Interviewer: What is the target here?

Designer: It is a bacterial protein from the formylmethanofuran dehydrogenase subunit E family, and the sequence we have may be only one domain of it. The binder is a minibinder, a small helical protein of 66 residues. The structures and outcomes are computed, not measured: each effect comes from comparing the interface scores a structure prediction model gives to two designs. Whether any of these designs really binds is unknown.

Interviewer: These are the two sequences the work begins from.
Target: MRTSNFVMTAGMAHRFAKVWVVMAICGFAPAPAGADELATKSAAAGDAATSRSHAGRNEWNRGREPKDWWNEIENRHGHVGPWNVLGYRMGKAILRECKAEWGDHSVVVTSHIPMRMPYSCILDGLAVGTGNSEGRLDLKSAEVASVEFMHISARPVDRSAKGVVLKPNPAFIRKIEGGTVKDLDRFSKDCEDAPEGELFSITSLPPGNAP
Starting binder: MSLKEKAARALTGGDPDVSGAEVFKKIFGVVKDSIKAWIKRNKDNMNPEQKETAEAFKELLKESKK

In silico complex, binder last:
Amino acid sequence: MRTSNFVMTAGMAHRFAKVWVVMAICGFAPAPAGADELATKSAAAGDAATSRSHAGRNEWNRGREPKDWWNEIENRHGHVGPWNVLGYRMGKAILRECKAEWGDHSVVVTSHIPMRMPYSCILDGLAVGTGNSEGRLDLKSAEVASVEFMHISARPVDRSAKGVVLKPNPAFIRKIEGGTVKDLDRFSKDCEDAPEGELFSITSLPPGNAP
Amino acid sequence: MSLKEKAARALTGGDPDVSGAEVFKKIFGVVKDSIKAWIKRNKDNMNPEQKETAEAFKELLKESKK
């Protein structure tokens, strides 16, 4: 029984339809309210496929922000280090500055870092701090040539909205780079407790009118 | 590839989300002091790729003074 003619919806170009279906649990694909603007171009849901329950209930990660973010980092990363906590703190600041809710898929976050440890550990902190993920393409990385060039950018999917760039404070980076495994817990707590301005600067970016 | 394009790749990793001229100017401004420190710290110990990157940044720094 094959009734997936709906595959042609991409070719139907903006014929209205609501299709978000994941089988095994019968399809999936709903977008949160903010993502309606992204999806209106070609929602073609044909017949009954739009009724799949997971499709309607998965408004991205809304409502799933962990209460214990430290434990969530540990589950994802295997331990908690200062680079994870820095990423978490930056993720929370990004949500605030972009007026986004945790996990709502309304902001694309890109980490411009050397793609090696320990710098890559920022990504797991950003993931927990924002609810974004690489698999959803709302958490991305791009390799820069040196640690001095590190910065984290965030761009709302609403192209009329301003983005932000966060630049890690060089003094803080030098501090945690200079540590050893014995310093992990202490530097992680320092990063958790520090005022935001000791950790990074925040600068507004002009809106992205065209990608 | 022009020196400006090489510098932009070094800062952005080729990320298209920060490719617009006004956005890049803001990014460069945010990272500018770190770029200067990087050039100073490595001036006597650069491999050929780093030398090209440093020259590209020096050109952007000269233009930012205008």
Where on the target does the binder sit?

Designer: On a patch of strands and loops. The target's Phe149 is at its centre, with Glu148 beside it. Around them lie greasy residues such as Val165, Leu205 and Pro206, the positive Lys140, Lys167 and Arg155, and His112 and His151. In the starting model, the binder's helix 2 lies across much of this patch, helix 1 and the loop after it cover the side with His112 and Ala145, and helix 3 adds Phe57 against Phe149.

Interviewer: The first design puts phenylalanine in place of Arg41, late in helix 2. What happens?

Designer: It scores far below the starting design, which stays the best design so far. Arg41 forms a salt bridge with the target's Glu148. For Phe41 the model finds no placement it trusts, so there are no new contacts to read. The likely cost is the lost positive charge, since an aromatic ring cannot pair with Glu148's negative one.

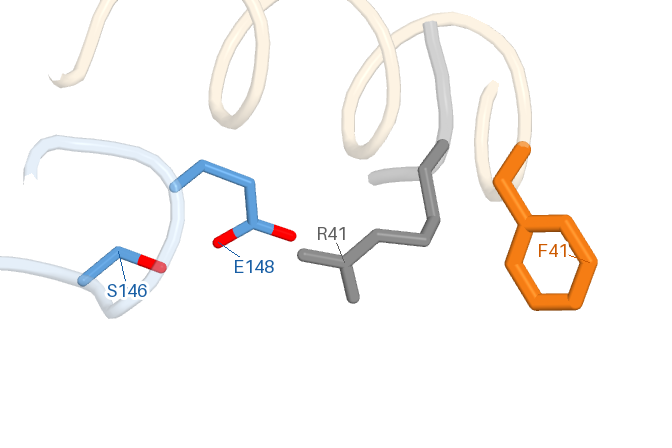
Phenylalanine in place of the binder's Arg41, laid onto the earlier design's pose, with the old side chain gray, the new one orange, and the target's Ser146 and Glu148 blue. Only one of the repeated predictions is pictured each time, with dashes for its possible hydrogen bonds; the text counts only contacts that most of the models share.

Interviewer: Next come two mutations together: serine in place of Ala10 in helix 1, and glutamate in place of Ile35 in helix 2.

Designer: The pair ranks far worse, and the best design so far is unchanged. Before, Ala10 shares a backbone-to-backbone hydrogen bond with the target's Ala145, and Ile35 lies against Phe149. Afterwards neither residue has a reliable position. A charged side chain where a greasy one met Phe149 is a plausible problem, but the two mutations are not separated.

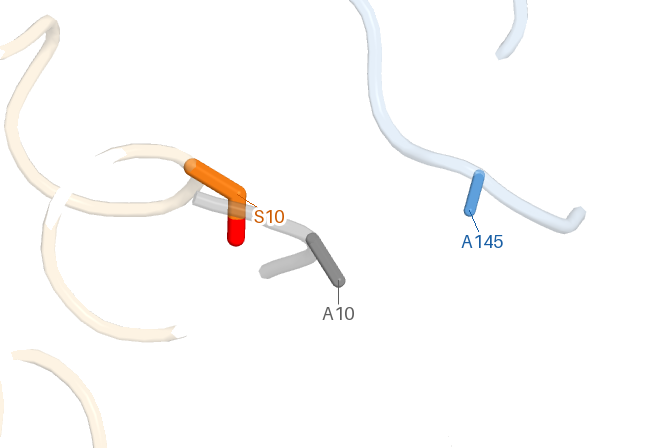
Serine in place of the binder's Ala10, laid onto the earlier design's pose, with the target's Ala145.

Interviewer: Then a triple: phenylalanine in place of Ala10, leucine in place of Glu22 and methionine in place of Lys26, the last two in helix 2.

Designer: By the model, this design is far less likely to bind than the best so far, which is kept. Ala10 has its backbone bond to Ala145, Glu22 only grazes the target's Pro206, and Lys26 rests on Leu205. The model commits to no arrangement for the replacements, so the contacts cannot say which one does the damage. The much larger side chain at position 10 is one suspect.

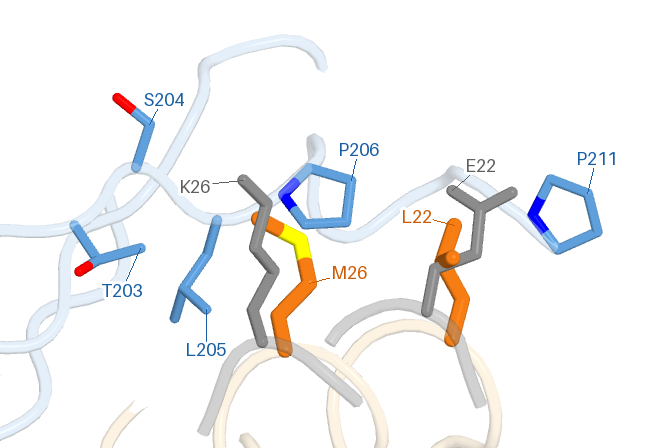
Methionine in place of the binder's Lys26 and leucine in place of Glu22, near the target's Thr203, Ser204, Leu205, Pro206 and Pro211.

Interviewer: What about alanine in place of Ile27 with threonine in place of Val31, both in helix 2?

Designer: Together they are expected to hurt badly, so the best design so far stands. Ile27 packs against the target's His151 and Val31 against Phe149; in the variant, neither new side chain has a dependable pose. Alanine is much smaller than isoleucine, so lost greasy surface may be part of it, though the pair cannot be split.

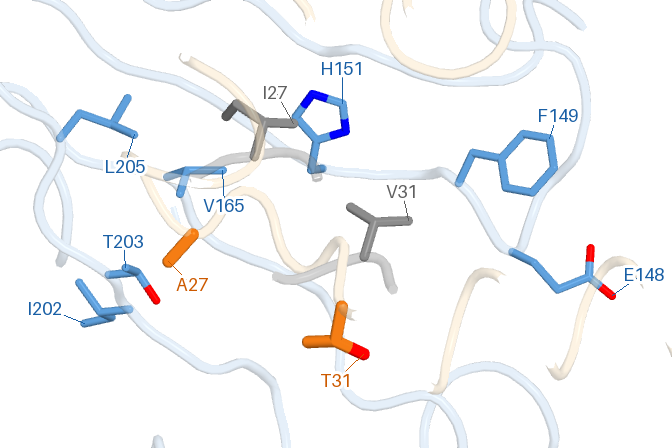
Alanine in place of the binder's Ile27 and threonine in place of Val31, laid onto the earlier design's pose, with the target's Glu148, Phe149, His151, Val165, Ile202, Thr203 and Leu205.

Interviewer: And isoleucine in place of Lys26, on its own?

Designer: This one is predicted to bind better, and it becomes the best design so far. Lys26 packs on the target's Leu205; Ile26 packs on both Leu205 and Pro206, and the neighbouring Glu22 now rests on Pro206 too. An uncharged, greasy side chain probably suits this greasy corner better than lysine does.

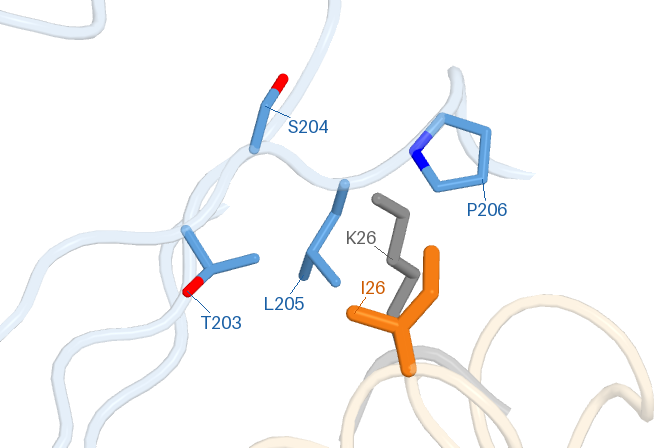
Isoleucine in place of the binder's Lys26, beside the target's Thr203, Ser204, Leu205 and Pro206.

Interviewer: Building on that, the next design has tyrosine in place of both Gly13 and Asp15, in the loop after helix 1, and tryptophan in place of Ile35.

Designer: It falls far below the best design so far, which does not change. Gly13 lightly touches the target's Ala142, Glu143 and Val144, Asp15 hydrogen-bonds to His112, and Ile35 packs on Phe149. None of the three replacements settles into a clear pose. Three bulky rings may simply be too large for these spots, but the design does not show which matters most.

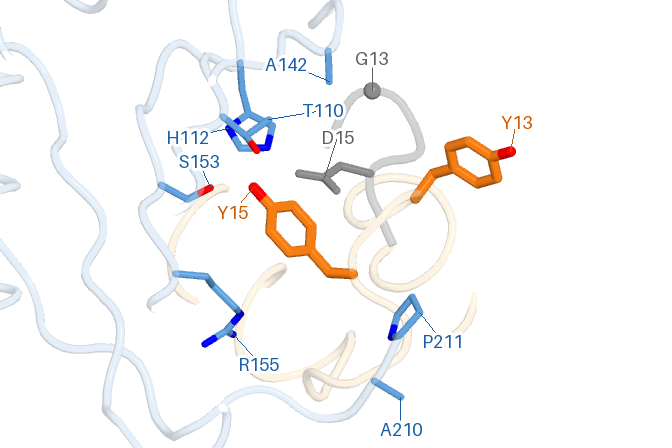
Tyrosine in place of the binder's Asp15 and Gly13, laid onto the earlier design's pose, with the target's Thr110, His112, Ala142, Ser153, Arg155, Ala210 and Pro211.

Interviewer: Now isoleucine in place of Val30 in helix 2, together with leucine in place of Phe57 in helix 3.

Designer: The pair scores above the previous best and is carried forward. Val30 packs on the target's Lys167 and Thr203, while Ile30 packs on Val165 and Lys167. Leu57 still rests on Phe149, as Phe57 did. Elsewhere, Ser34's side chain gains a hydrogen bond to the backbone of Glu148, and Trp38 touches Ser146. The extra greasy bulk at position 30 may help, but the two mutations are not tested apart.

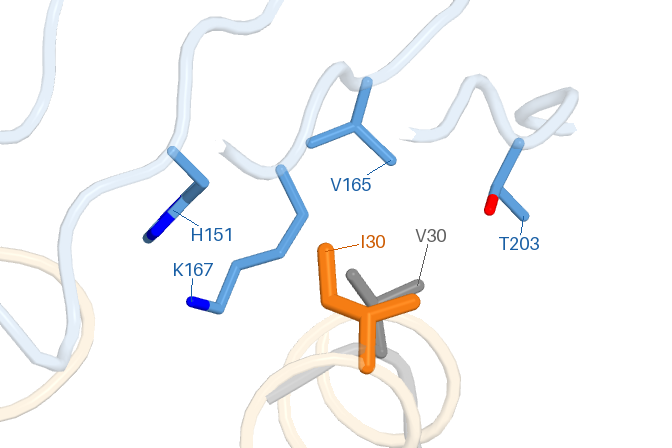
Isoleucine in place of the binder's Val30, with the target's His151, Val165, Lys167 and Thr203.

Interviewer: What does histidine in place of Val31 do?

Designer: Very little: it ranks level with the best design so far and does not replace it. Val31 packs on the target's Phe149 and Lys167. His31 keeps both, reaches His151, and hydrogen-bonds to His151, Lys167 and the backbone of Phe149. Asp17 also gains a salt bridge with Lys140. Against that, Ser34 loses its bond to Glu148's backbone and Trp38 its packing on Glu148, so gains and losses may cancel.

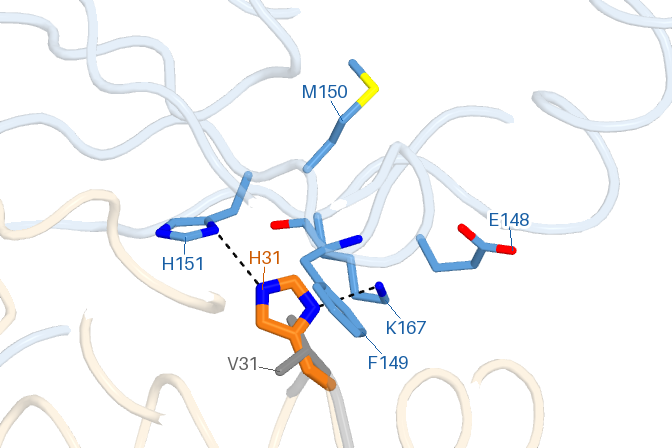
Histidine in place of the binder's Val31, with the target's Glu148, Phe149, Met150, His151 and Lys167.

Interviewer: So Val31 remains. Next, valine in place of Ala10 and valine in place of Ile26.

Designer: That design ranks worse, and the best so far is retained. Val10 packs on the target's Phe149, but the backbone bond between position 10 and Ala145 is gone. Val26 still rests on Leu205, as Ile26 does. The missing hydrogen bond is a reasonable suspect, and valine's smaller size at position 26 could add to it.

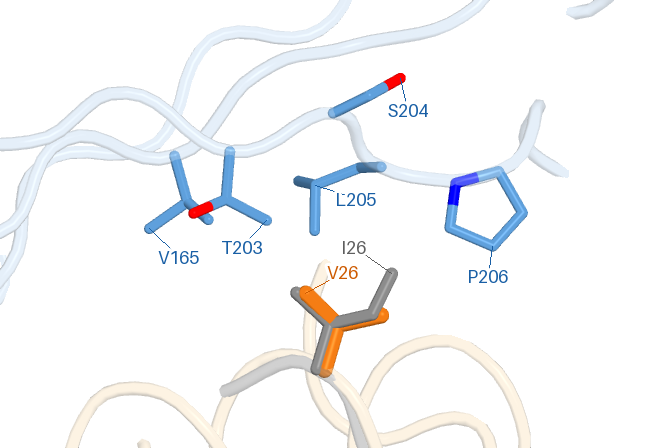
Valine in place of the binder's Ile26, with the old binder laid onto the new pose and the target's Val165, Thr203, Ser204, Leu205 and Pro206.

Interviewer: Then tyrosine in place of Thr12 at the end of helix 1, isoleucine in place of Glu22 and methionine in place of Ile30.

Designer: A large drop, so the best design so far holds. Yet the contacts look respectable. Tyr12 packs on the target's His112, which Thr12 only brushes; Ile22 stays on Pro206; Met30 keeps Val165 and Lys167 and adds His151. Asp15 and Val18 do lose their packing on His112, and Val31 loses Phe149, but nothing here clearly explains so big a fall.

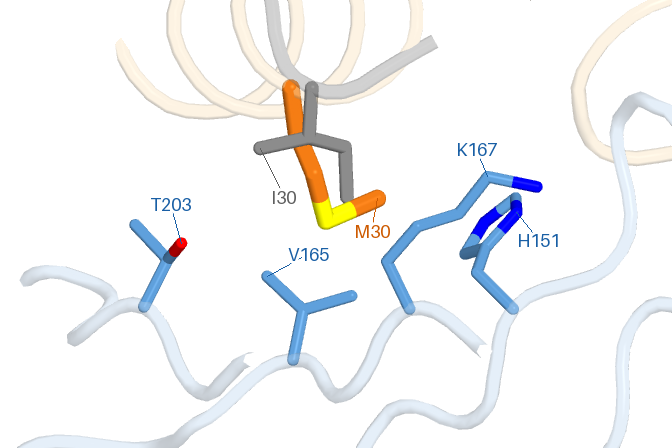
Methionine in place of the binder's Ile30, with the target's His151, Val165, Lys167 and Thr203.

Interviewer: The next triple has aspartate in place of Val23 in helix 2, histidine in place of Val31, and phenylalanine in place of Leu57.

Designer: It is expected to help, and it becomes the best design so far. Val23 packs on the target's Pro206; Asp23 instead forms a salt bridge with Arg155. His31 makes the same contacts as when it was tried alone, and Phe57 packs on Phe149 as Leu57 did. Asp17 pairs with Lys140, and Gly13 gains a backbone-to-backbone bond with Glu143, while Ile27 loses His151 and Val165. His31 alone changed little, so the gain probably needs Asp23, Phe57 or the combination; opposite charges at Asp23 and Arg155 offer one plausible reason.

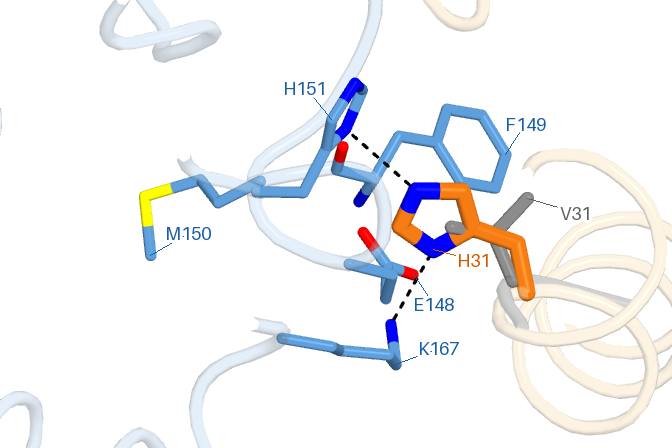
Histidine in place of the binder's Val31, within the triple mutation, with the target's Glu148, Phe149, Met150, His151 and Lys167.

Interviewer: From there, isoleucine in place of Gly29 and aspartate in place of Ser34, both in helix 2.

Designer: The model ranks this design worse, so the previous one is kept. Position 29 has no lasting contact before or after. Ser34 hydrogen-bonds to the target's Lys167 and to Glu148's backbone; Asp34 gives these up for a salt bridge with Lys167. His31 also loses its packing on His151 and its bond to Lys167, which may be part of the cost.

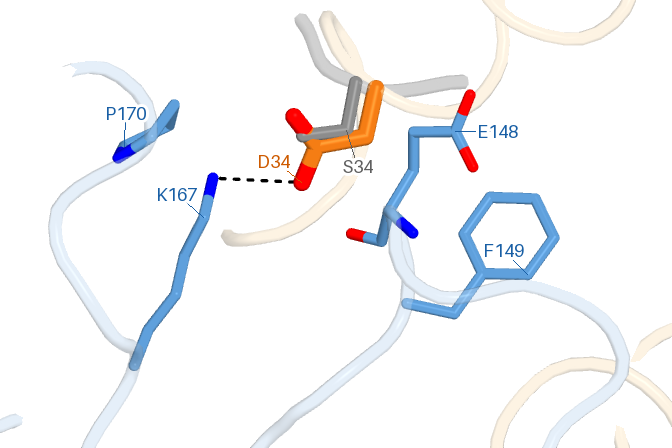
Aspartate in place of the binder's Ser34, alongside the Gly29 mutation, with the target's Glu148, Phe149, Lys167 and Pro170.

Interviewer: Aspartate at position 34 again, now with phenylalanine in place of Gly14 in the loop and leucine in place of Ser64 in helix 3?

Designer: Again less likely to bind, by the model, and the best design so far stays. Asp34 forms its salt bridge with Lys167 but no longer packs on Phe149. Neither Phe14 nor Leu64 makes a steady contact. In the loop, Asp15 loses its bond to His112, and Asp17 loses both its salt bridge with Lys140 and its backbone bond to Arg155. Those lost polar contacts are a likely cost, perhaps through the bulky ring next door.

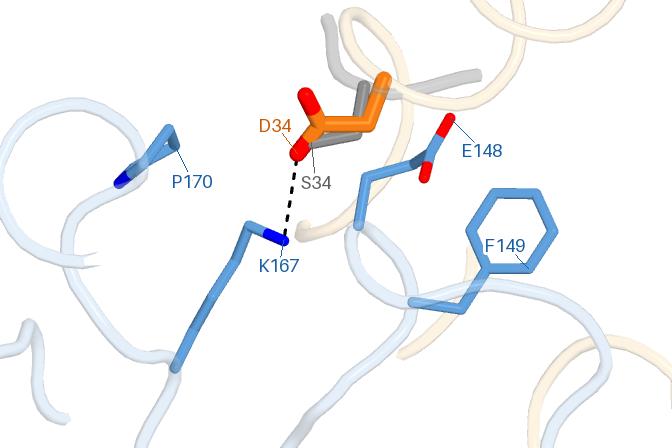
Aspartate in place of the binder's Ser34, alongside the Gly14 and Ser64 mutations, with the target's Glu148, Phe149, Lys167 and Pro170.

Interviewer: And aspartate in place of Ser34 with serine in place of Ala37, further along helix 2?

Designer: No real difference in score, so nothing new is carried forward. Asp34 once more swaps Ser34's hydrogen bonds for a salt bridge with the target's Lys167, and Ser37, like Ala37, has no steady contact. The exchange at position 34 looks roughly even here.

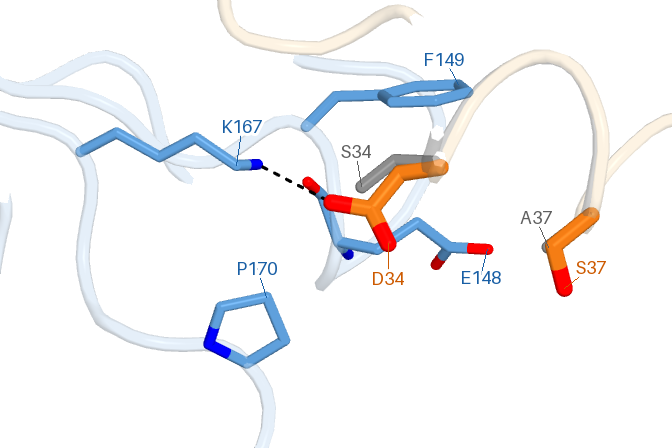
Aspartate in place of the binder's Ser34 and serine in place of Ala37, with the old binder laid onto the new pose and the target's Glu148, Phe149, Lys167 and Pro170.

Interviewer: What if serine in place of Ala37 is the only mutation?

Designer: It also ranks about even, and the best design so far remains. Ala37 makes no lasting contact, and Ser37 just skims the target's Glu148. So small a change at the edge would be expected to matter little.

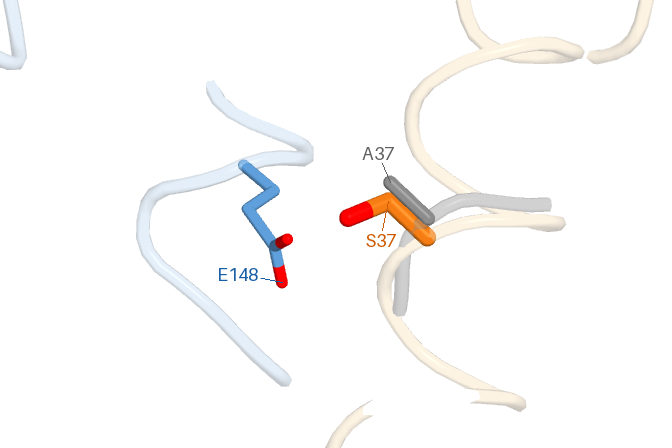
Serine in place of the binder's Ala37, with the target's Glu148.

Interviewer: Next, phenylalanine in place of Gly14, aspartate in place of Ser34, and glycine in place of Asp44 in the loop after helix 2.

Designer: This triple scores below the best design so far, which is not replaced. Phe14 now packs on the target's Thr110, His112 and Ala142, and Asp34 has its salt bridge with Lys167. Position 44 touches nothing steadily either way. But Gly13 loses its backbone bond with Glu143, and Asp15 its bond to His112. The new greasy contact probably does not repay those polar losses.

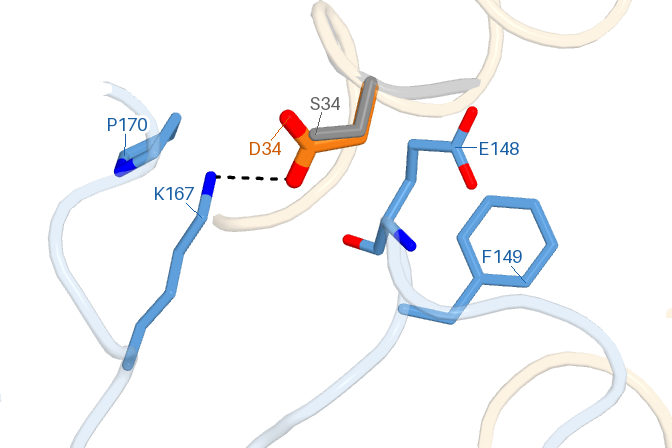
Aspartate in place of the binder's Ser34, alongside the Gly14 and Asp44 mutations, with the old binder laid onto the new pose and the target's Glu148, Phe149, Lys167 and Pro170.

Interviewer: Which design is the best overall?

Designer: The one that brought in Asp23 and His31 and restored Phe57, on top of Ile26 and Ile30. It ranks far better than the starting design, and the model is confident of its interface.
Final binder: MSLKEKAARALTGGDPDVSGAEDFKIIFGIHKDSIKAWIKRNKDNMNPEQKETAEAFKELLKESKK

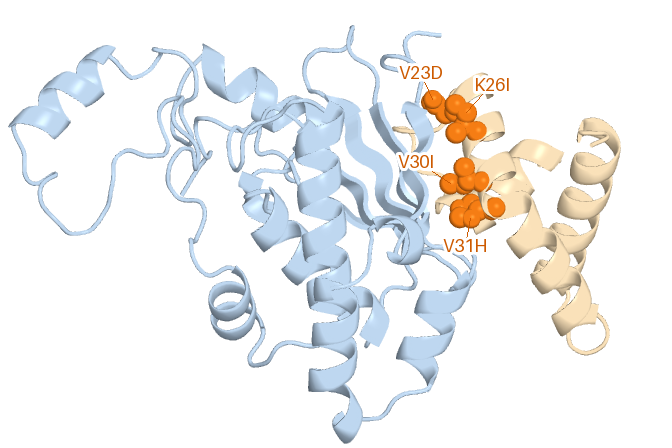
The whole final complex, target pale blue and binder pale orange, with the side chains that differ from the start as orange spheres.

Interviewer: What does this target want from a binder?

Designer: The predictions favor a greasy core with charges matched around it. Against the target's Phe149, they favor Ile35 and a greasy residue at position 57; glutamate and tryptophan at 35 appear only in designs that fall far behind. Near Leu205 and Pro206, isoleucine at 26 is the clearest gain, because it was tested alone. Isoleucine at 30 arrived in a better pair, so its share is less certain.

For charge, keep Arg41 facing Glu148. Asp23 facing Arg155 looks promising, though it was never isolated. His31 suits its polar surroundings but is neutral by itself. At position 34, serine is the safer choice: aspartate is at best even, despite its salt bridge with Lys167.

In helix 1 and its loop, keep Ala10 small, keep Gly13 and Gly14, and keep Asp15 and Asp17 facing His112 and Lys140. Larger residues at 10, 13 and 14 appear only in designs that rank worse, always with other mutations, so that is a caution, not a proof. And a new contact is not enough by itself: several designs gain one and still score lower.